How do you grip a protein surface that mixes long, mobile, positively charged side chains with small nonpolar ones and stretches of exposed backbone? Each asks for a different kind of partner, and a binder has only a few loops in which to supply them. That is the problem posed by this site on the ribonuclease P protein component from Eubacteriales. Every structure and binding outcome here is computed, and none is measured.

The target sequence is: MANFFSLKKNSEYRNVYRNGKSAANRYLVLYMFPNKGNGRRFGFSISKKVGKAVCRNRLRRILKEICRLNLDRFPDGQDYIFIVRQPSCDQDYHQLEKHLWHVFEKLNPQERL

The binder is a nanobody (VHH), and it starts as: QLQLVESGGGLVQAGGSLRLSCTASGRTDFMGWFRQGPGKEREFVASIWWDIDITYYADSVKGRFTISRDNAKNTLYLQMNSLKSEDTAVYYCAKARPDFYGINPRSASTYYVWGKGTRVTVSS

Folding the sequences together gives this model.
């Protein structure tokens, strides 16, 4: 039904950074910007300053999986970029999931059940 | 305590260069430079995410000014090249609110700690 899509081009990332709204906590920054198409597109930015490649690859896989499994909770028609901050390398799946929803709710305070 | 100390202002001829410095104490996440010219409102100049490589510039300074930081010295820089008389202002270093929703790097309301400013005068 809903499909997971990735941001592919550097210009797409720059557009979201330039024009999008953002929020941060200690672990993550989230950018959001409406796209012109349908669906939800995700980008993940993890600089070398965050940690070694093993850590960065693990963090990317975890964050992708959280987004993929919870796609219906993300508003449609939006581009999302998650930027990982340095303290995240010590965090497990459940901790990162908590941080992801915390920063998401900062940008979407009217999102409730 | 959070403290911001600016330096590097002065008098310079048009076409010249200056580098402003801002030493921050404590943890820094998102910082910027603003300026206030004579009779004008405070306006955005540039900002940077400290721990990630994302920068923002006002259109009026893009290509002439470069924001950067030195993690070892906990210091924010603004390199100003090709200065114009319109760049004459008091320049303020600012640090963003850690708990602010919908961060807008260009809005003064994003920032909660401000330095006292350093004066830059560009003469013709």
């Amino acid at each position: 039904m809903a499909n997971f899509f990735s941001l592919k081009k550097n210009s797409e990332y720059r557009n979201v950074y330039r024009n999008g709204k953002s929020a941060a906590n200690r672990y993550l920054v989230l950018y959001m910007f409406p796209n012109k198409g349908n669906g939800r597109r995700f980008g993940f930015s993890i600089s070398k300053k965050v940690g070694k490649a093993v850590c960065r690859n693990r963090l990317r896989r975890i964050l992708k999986e959280i987004c993929r499994l919870n796609l219906d909770r993300f508003p449609d028609g939006q581009d999302y970029i998650f930027i990982v901050r340095q303290p995240s390398c010590d965090q497990d799946y459940h901790q990162l999931e908590k941080h992801l929803w915390h920063v998401f709710e900062k940008l979407n305070p009217q999102e409730r059940l | 305590q959070l403290q911001l100390v600016e330096s590097g202002g002065g008098l310079v001829q048009a076409g010249g260069s200056l580098r402003l410095s801002c030493t921050a104490s404590g943890r820094t996440d998102f910082m910027g430079w603003f300026r206030q010219g004579p009779g004008k409102e405070r306006e955005f100049v540039a900002s940077i995410w400290w721990d990630i490589d994302i920068t923002y510039y006002a259109d009026s300074v893009k290509g002439r000014f470069t924001i950067s930081r030195d993690n070892a010295k906990n210091t924010l820089y603004l390199q100003m090249n090709s200065l114009k008389s319109e760049d004459t202002a008091v320049y303020y270093c600012a640090k963003a609110r850690p708990d602010f929703y919908g961060i807008n790097p260009r809005s003064a309301s994003t920032y909660y700690v401000w330095g006292k400013g350093t004066r830059v005068t560009v003469s013709s």

Residues are numbered sequentially along each chain, without an antibody scheme, and belong to the binder unless marked as the target's. Each mutant is built on the running best and compared with it.

What does Tyr101→Leu/Gly102→Ile/Pro105→His do to binding? It weakens predicted binding. In the starting design, Tyr101 rests against target Lys106, Gly102 forms a backbone-to-backbone hydrogen bond with target Ser22, and Pro105 has no steady partner. The mutant cannot be placed reliably on the target, so its contacts are unknown, and no single edit can take the blame.

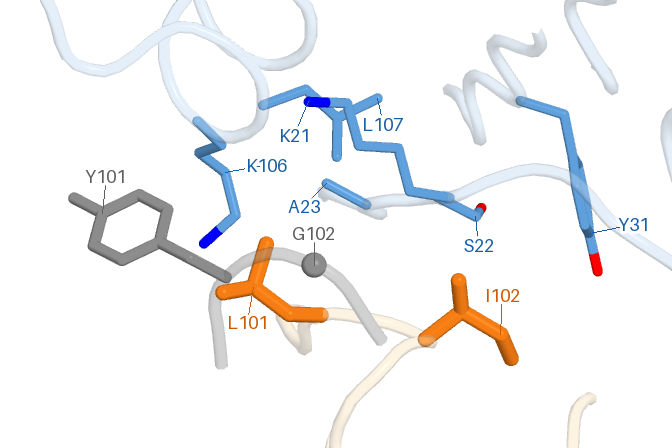
Tyr101→Leu/Gly102→Ile near target Ser22, Lys106 and Leu107, with old side chains gray, new ones orange and target residues blue. Dashes in these pictures mark polar contacts in a single prediction; the text counts only contacts that most of the models share.

Does Gly102→Val reduce the binder's affinity for the target? No, it raises predicted affinity, and this mutant becomes the running best. Position 102 trades its backbone bond with target Ser22 for packing against target Leu107, while Ile54 gains contact with target Tyr31. Glycine has no side chain to bury, so the gain plausibly comes from giving the leucine a small nonpolar partner.

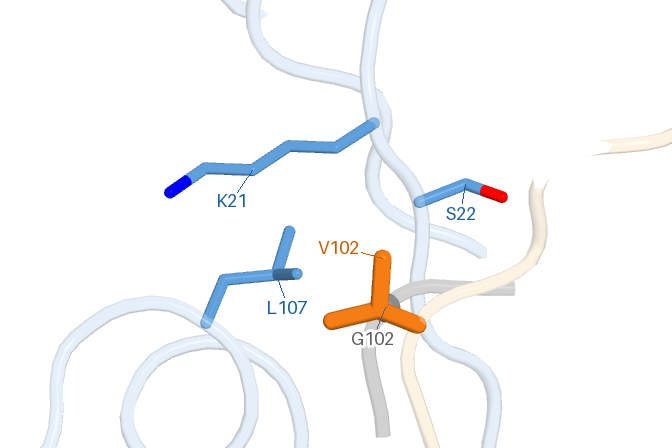
Gly102→Val beside target Lys21, Ser22 and Leu107.

Would ordering Phe100→Leu/Val102→Asn/Thr110→Asp give you a better binder than you have now? No, the prediction is a worse one. Beforehand, Phe100 only grazes target Ala24 and Lys106, Val102 sits against target Leu107, and Thr110 makes no lasting contact. Afterward, no dependable pose emerges. Polar asparagine may be a poor neighbor for leucine, though the other edits could contribute.

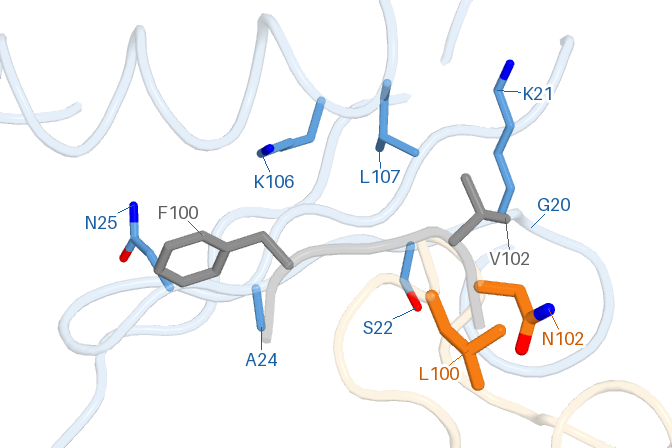
Phe100→Leu/Val102→Asn laid onto the earlier design's pose, near target Ala24, Lys106 and Leu107.

What does Trp49→Tyr/Asp51→Glu/Phe100→Asn do to binding? It greatly weakens modelled binding and leaves the docking uncertain. In the running best, Trp49 covers target Ala24 and Val29 and hydrogen-bonds to target Tyr31, while Asp51 forms a salt bridge with target Arg85. The edits at 49 and 51 look conservative, but a smaller ring and a longer acid may both miss their partners. Their effects cannot be separated from the change at 100.

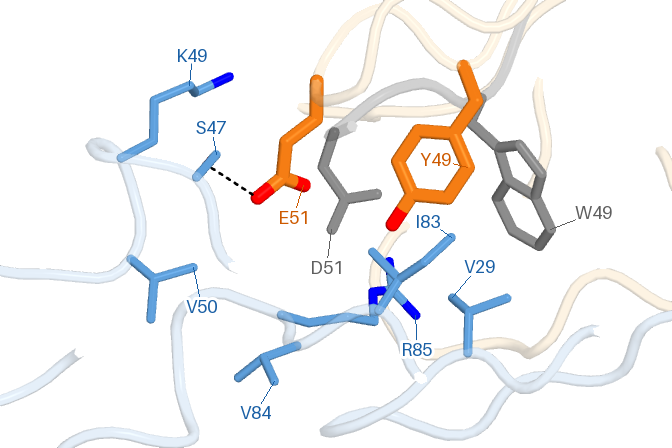
Trp49→Tyr/Asp51→Glu with target Val29, Lys49, Ile83 and Arg85.

Does Tyr101→Gly reduce affinity? No, computed affinity stays about the same, and the running best keeps its tyrosine. In this design Tyr101 only brushes target Ser22 and Ala23, and glycine is just as lightly engaged with target Ala23, Ala24 and Lys106. Lys62 also moves away from the like charge of target Arg18, with no evident benefit. The ring apparently contributes little here.

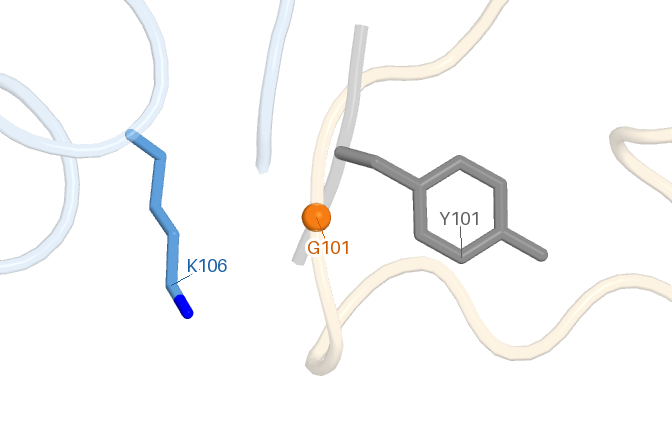
Tyr101→Gly next to target Lys106.

Would Ile52→Glu give you a better binder? No, it is predicted to give a far worse one. Ile52 nestles against target Val29 and Ile83, and with glutamate there the binder finds no convincing position. This lone edit shows that the position matters, probably because burying a carboxylate among hydrocarbon side chains strips away its water and offers nothing in return.

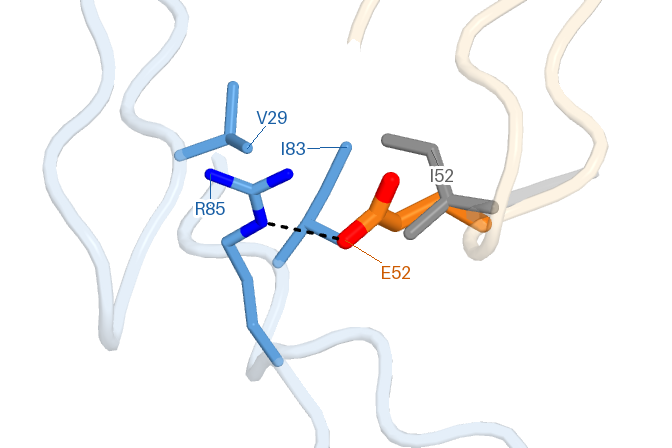
Ile52→Glu among target Val29, Ile83 and Arg85.

What happens to binding with Phe100→Lys/Val102→Asn/Ile103→Leu? It is expected to weaken. The old residues supply a light touch at 100, packing between Val102 and target Leu107, and a backbone bond between Ile103 and target Ser22. The new ones cannot be located with confidence. Asparagine at 102 again accompanies a loss, which is suggestive, but again it does not come alone.

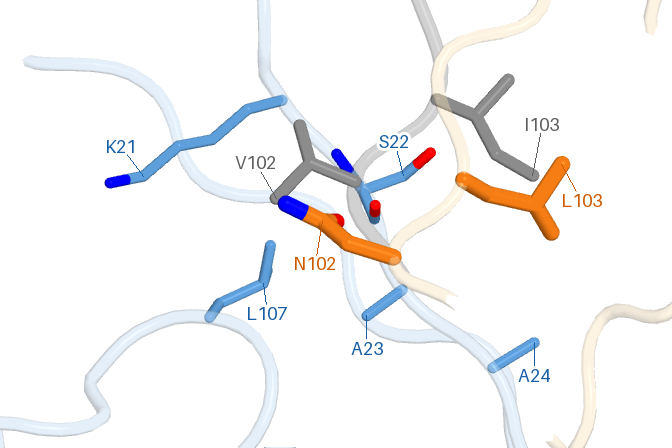
Val102→Asn/Ile103→Leu beside target Ser22, Ala24 and Leu107.

Does Asp29→Glu/Tyr56→Trp/Phe100→Glu reduce affinity? Yes, predicted affinity falls sharply, and no trustworthy pose remains. In the running best, Asp29 pairs with target Arg85, while Tyr56 lies against target Tyr17 and hydrogen-bonds to that residue's backbone and to target Tyr31. Tryptophan is bulkier and lacks the hydroxyl, so it may spoil this arrangement, although either new glutamate could also be costly.

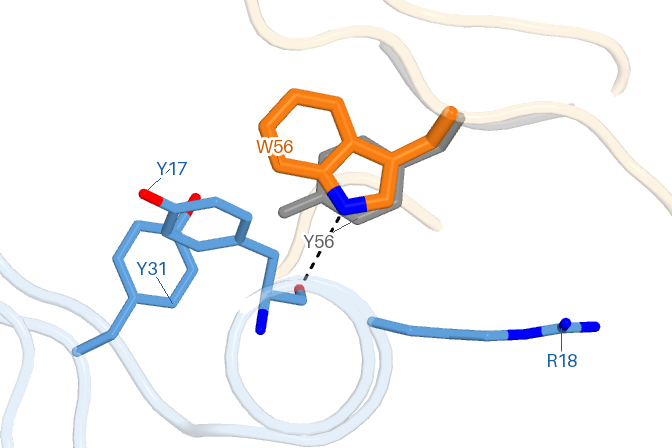
Tyr56→Trp with target Tyr17, Arg18 and Tyr31.

What does Asp99→Glu/Phe100→Gly/Tyr101→Gly do to binding? It greatly strengthens predicted binding, and all three edits enter the running best. Asp99 has no steady partner and Phe100 only glancing ones, whereas Glu99 and Gly100 each make a backbone hydrogen bond with target Lys106. Position 101 still skims target Ser22 and Ala23. Shedding poorly used rings may let the main chain approach more closely. Since Tyr101→Gly alone changes little, the gain seems to need at least one of the other edits.

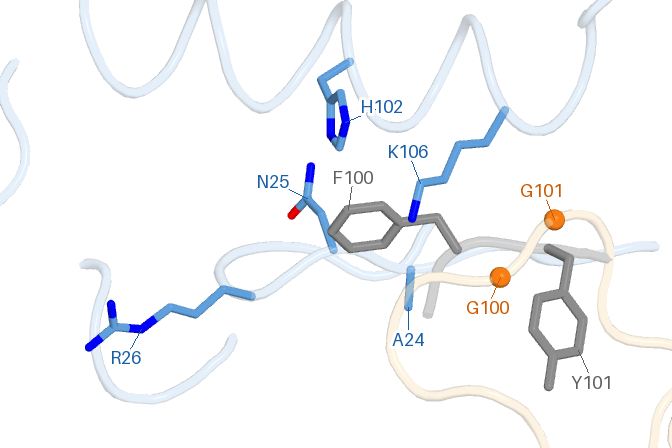
Phe100→Gly/Tyr101→Gly near target Ala24, Asn25 and Lys106.

Would ordering Ile54→Phe/Glu99→Ser/Ile103→Phe give you a better binder? Yes, it is modelled as better and becomes the running best. Where Ile54 meets target Tyr17 and Tyr31, Phe54 lies along the target helix at Arg14, Tyr17 and Arg18. Ser99 gives up the bond to target Lys106 and rests on target Asn25. Phe103 keeps the backbone pairing with target Ser22, adds further hydrogen bonding there, and spreads over target Ser22, Ala23, Ala24 and Val29.

The whole pose shifts as well. Arg27 leaves the like charge of target Arg85 and hydrogen-bonds to target Gln86. Trp49 loses its contact with target Ala24 and its hydrogen bond to target Tyr31, packing instead against that tyrosine and target Ile83. Broader aromatic coverage is a reasonable explanation, but this mutant alone cannot divide the credit.

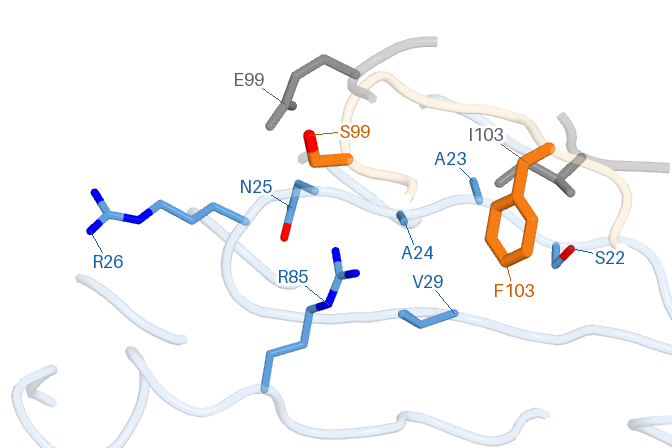
Glu99→Ser/Ile103→Phe with target Ser22, Ala24, Asn25 and Val29.

Does Arg27→Gln/Pro105→Lys/Arg106→Asp reduce affinity? Yes, computed affinity drops steeply. Gln27 barely reaches target Gln86, and Asp106 loses the hydrogen bond that arginine makes to the backbone of target Arg18. Lys105 exchanges faint contact with target Ser22 and Tyr31 for faint contact with target Arg18. Ser99 also slips off target Asn25, and Phe103 off target Val29. The shorter replacements for arginine may simply lack its reach.

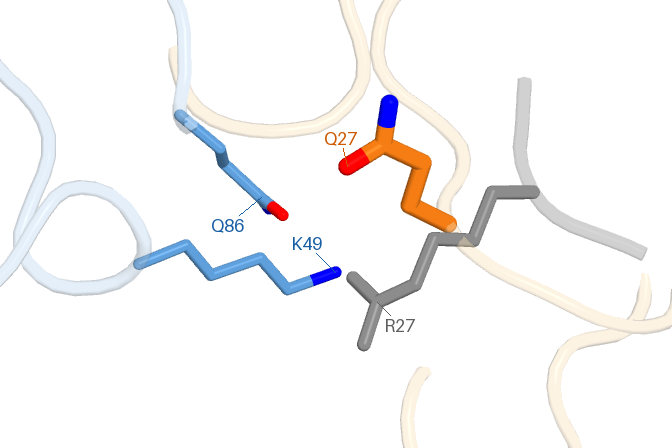
Arg27→Gln near target Lys49 and Gln86.

What does Phe103→Ile do to binding? It greatly weakens predicted binding. Isoleucine preserves the backbone pairing with target Ser22 and the packing on target Ser22, Ala23 and Ala24, but loses the additional hydrogen bond and falls short of target Val29. Ser99 and Arg106 also lose their holds on target Asn25 and Arg18, respectively. This reversal isolates Phe103 as important in the current pose, probably because its longer ring spans the patch and steadies the loop.

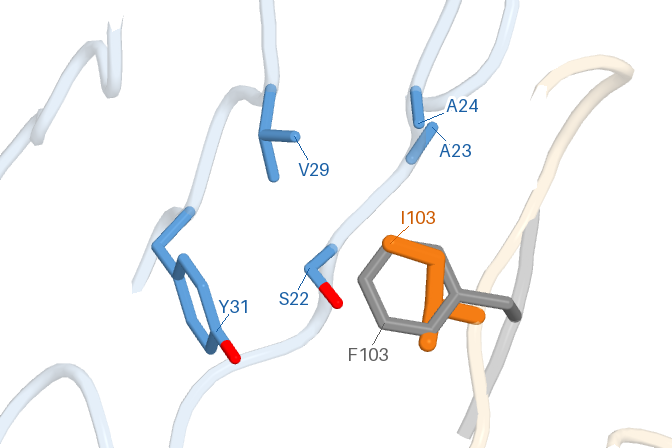
Phe103→Ile against target Ser22, Ala23, Ala24 and Val29.

Would Gly101→Met give you a better binder than you have now? No, expect a far worse one. Both residues form a backbone-to-backbone hydrogen bond with target Ala24, so the local contacts do not explain the result. Farther off, Asp51 stops packing on target Lys49 and Arg106 loses its bond to target Arg18, although Arg97 escapes the like charge of target Arg85. Tyrosine and glycine are about equal at 101 in the earlier loop, so any need for glycine's flexibility seems specific to the remodelled one.

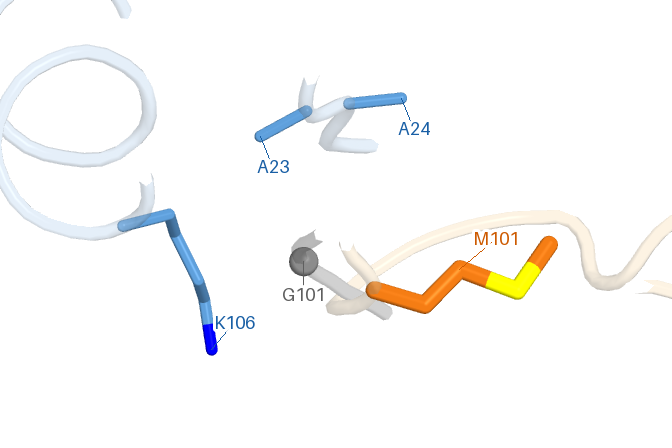
Gly101→Met beside target Ala23, Ala24 and Lys106.

Does Pro98→Gly/Gly101→Tyr/Pro105→Arg reduce affinity? Yes, it lowers modelled affinity severely, leaving no reliable pose. In the running best, Pro98 makes a backbone hydrogen bond with target Arg85, Gly101 pairs with target Ala24, and Pro105 lightly touches target Ser22 and Tyr31. Proline restricts a backbone and glycine frees it, so these edits together may change the loop's shape.

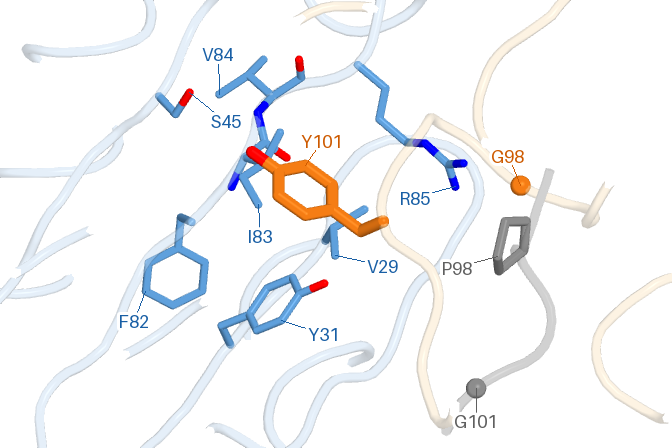
Pro98→Gly/Gly101→Tyr laid onto the earlier design's pose, with target Val29, Ile83 and Arg85.

What does Arg27→Gln/Tyr56→Lys/Arg106→Glu do to binding? Predicted binding becomes much weaker. Positions 27 and 106 let go of target Gln86 and Arg18. Lys56 finds the backbone of target Arg18 but forfeits tyrosine's contacts with target Tyr17 and Tyr31, and Phe54 trades target Arg18 for target Tyr13. New hydrogen bonds from Trp49 to target Tyr31 and from Asn71 to target Lys49 apparently cannot make up the loss.

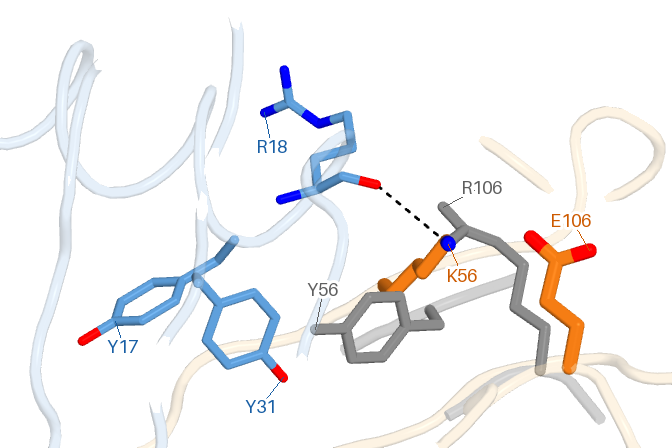
Tyr56→Lys/Arg106→Glu near target Tyr17, Arg18 and Tyr31.

Would ordering Phe54→Tyr/Arg97→Trp/Phe103→Gln get you a better binder? No, it is computed to be far worse, with no settled placement. Replacing Arg97 removes a positive charge near target Arg85, but the mutant also alters the ring on the target helix and removes the one reaching target Val29. Given the isoleucine result at 103, polar glutamine is a likely contributor.

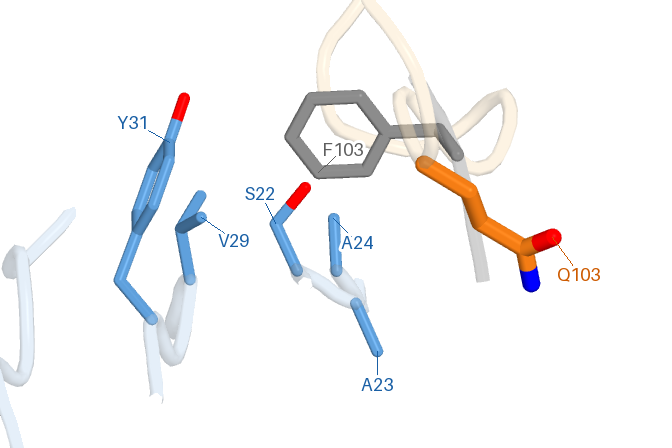
Phe103→Gln laid onto the earlier design's pose, beside target Ser22, Ala24 and Val29.

Does Arg27→Gly/Pro98→Ser/Phe103→Tyr reduce affinity? Yes, by a large predicted margin, and the new contacts are too uncertain to read. Glycine cannot reproduce arginine's reach to target Gln86, serine may loosen the backbone that meets target Arg85, and tyrosine may push a hydroxyl into the nonpolar patch around target Val29. Any of these could be responsible.

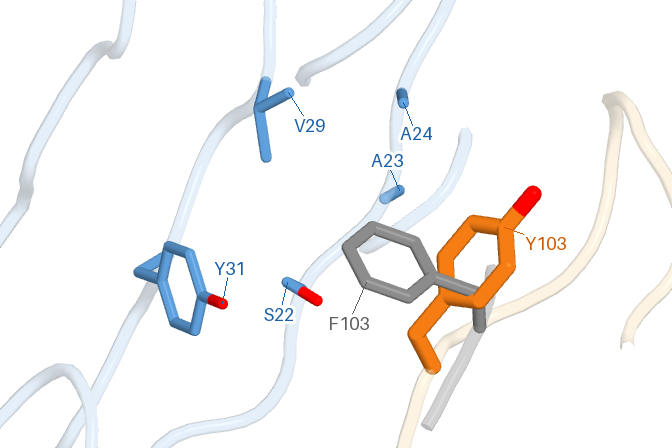
Phe103→Tyr with target Ser22, Ala24, Val29 and Tyr31.

The overall best carries Ile54→Phe/Asp99→Ser/Phe100→Gly/Tyr101→Gly/Gly102→Val/Ile103→Phe relative to the start. It is predicted to bind far better than the starting design, with a confidently modelled interface.

Its sequence is: QLQLVESGGGLVQAGGSLRLSCTASGRTDFMGWFRQGPGKEREFVASIWWDIDFTYYADSVKGRFTISRDNAKNTLYLQMNSLKSEDTAVYYCAKARPSGGVFNPRSASTYYVWGKGTRVTVSS

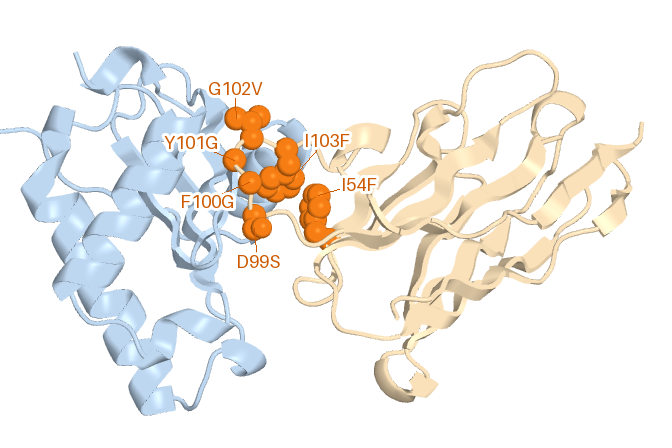
The whole final complex, with the target pale blue, the binder pale orange and side chains that differ from the start as orange spheres.

The predictions favor a binder that covers the target's strands with nonpolar side chains: Trp49 on target Val29, Tyr31 and Ile83, Ile52 on target Ile83 and the neighboring helix's Tyr17, and Phe103 stretching from target Ser22 to Val29. Along that helix they favor aromatic rings, with Phe54 for packing and Tyr56 for both packing and hydrogen bonds, though neither is tested alone. In the long loop they favor small residues at 99 to 101, especially Gly101, and backbone pairing with target Ser22 and Ala24. Valine is preferred to glycine at 102, on the evidence of the earlier pose.

Around this core, the favored polar groups have specific partners: Asp29 with target Arg85, Asp51 with target Lys49, Arg27 with target Gln86, Arg106 with the backbone of target Arg18, and the Pro98 backbone with target Arg85. The clearest things to avoid are an acid at 52, a smaller side chain in place of Phe103, and bulk at 101 in the final loop. Combined edits also caution against replacing the arginines at 27 and 106. Even on so positive a target, the predictions favor acids where they can meet a basic side chain, and a nonpolar core kept free of charge.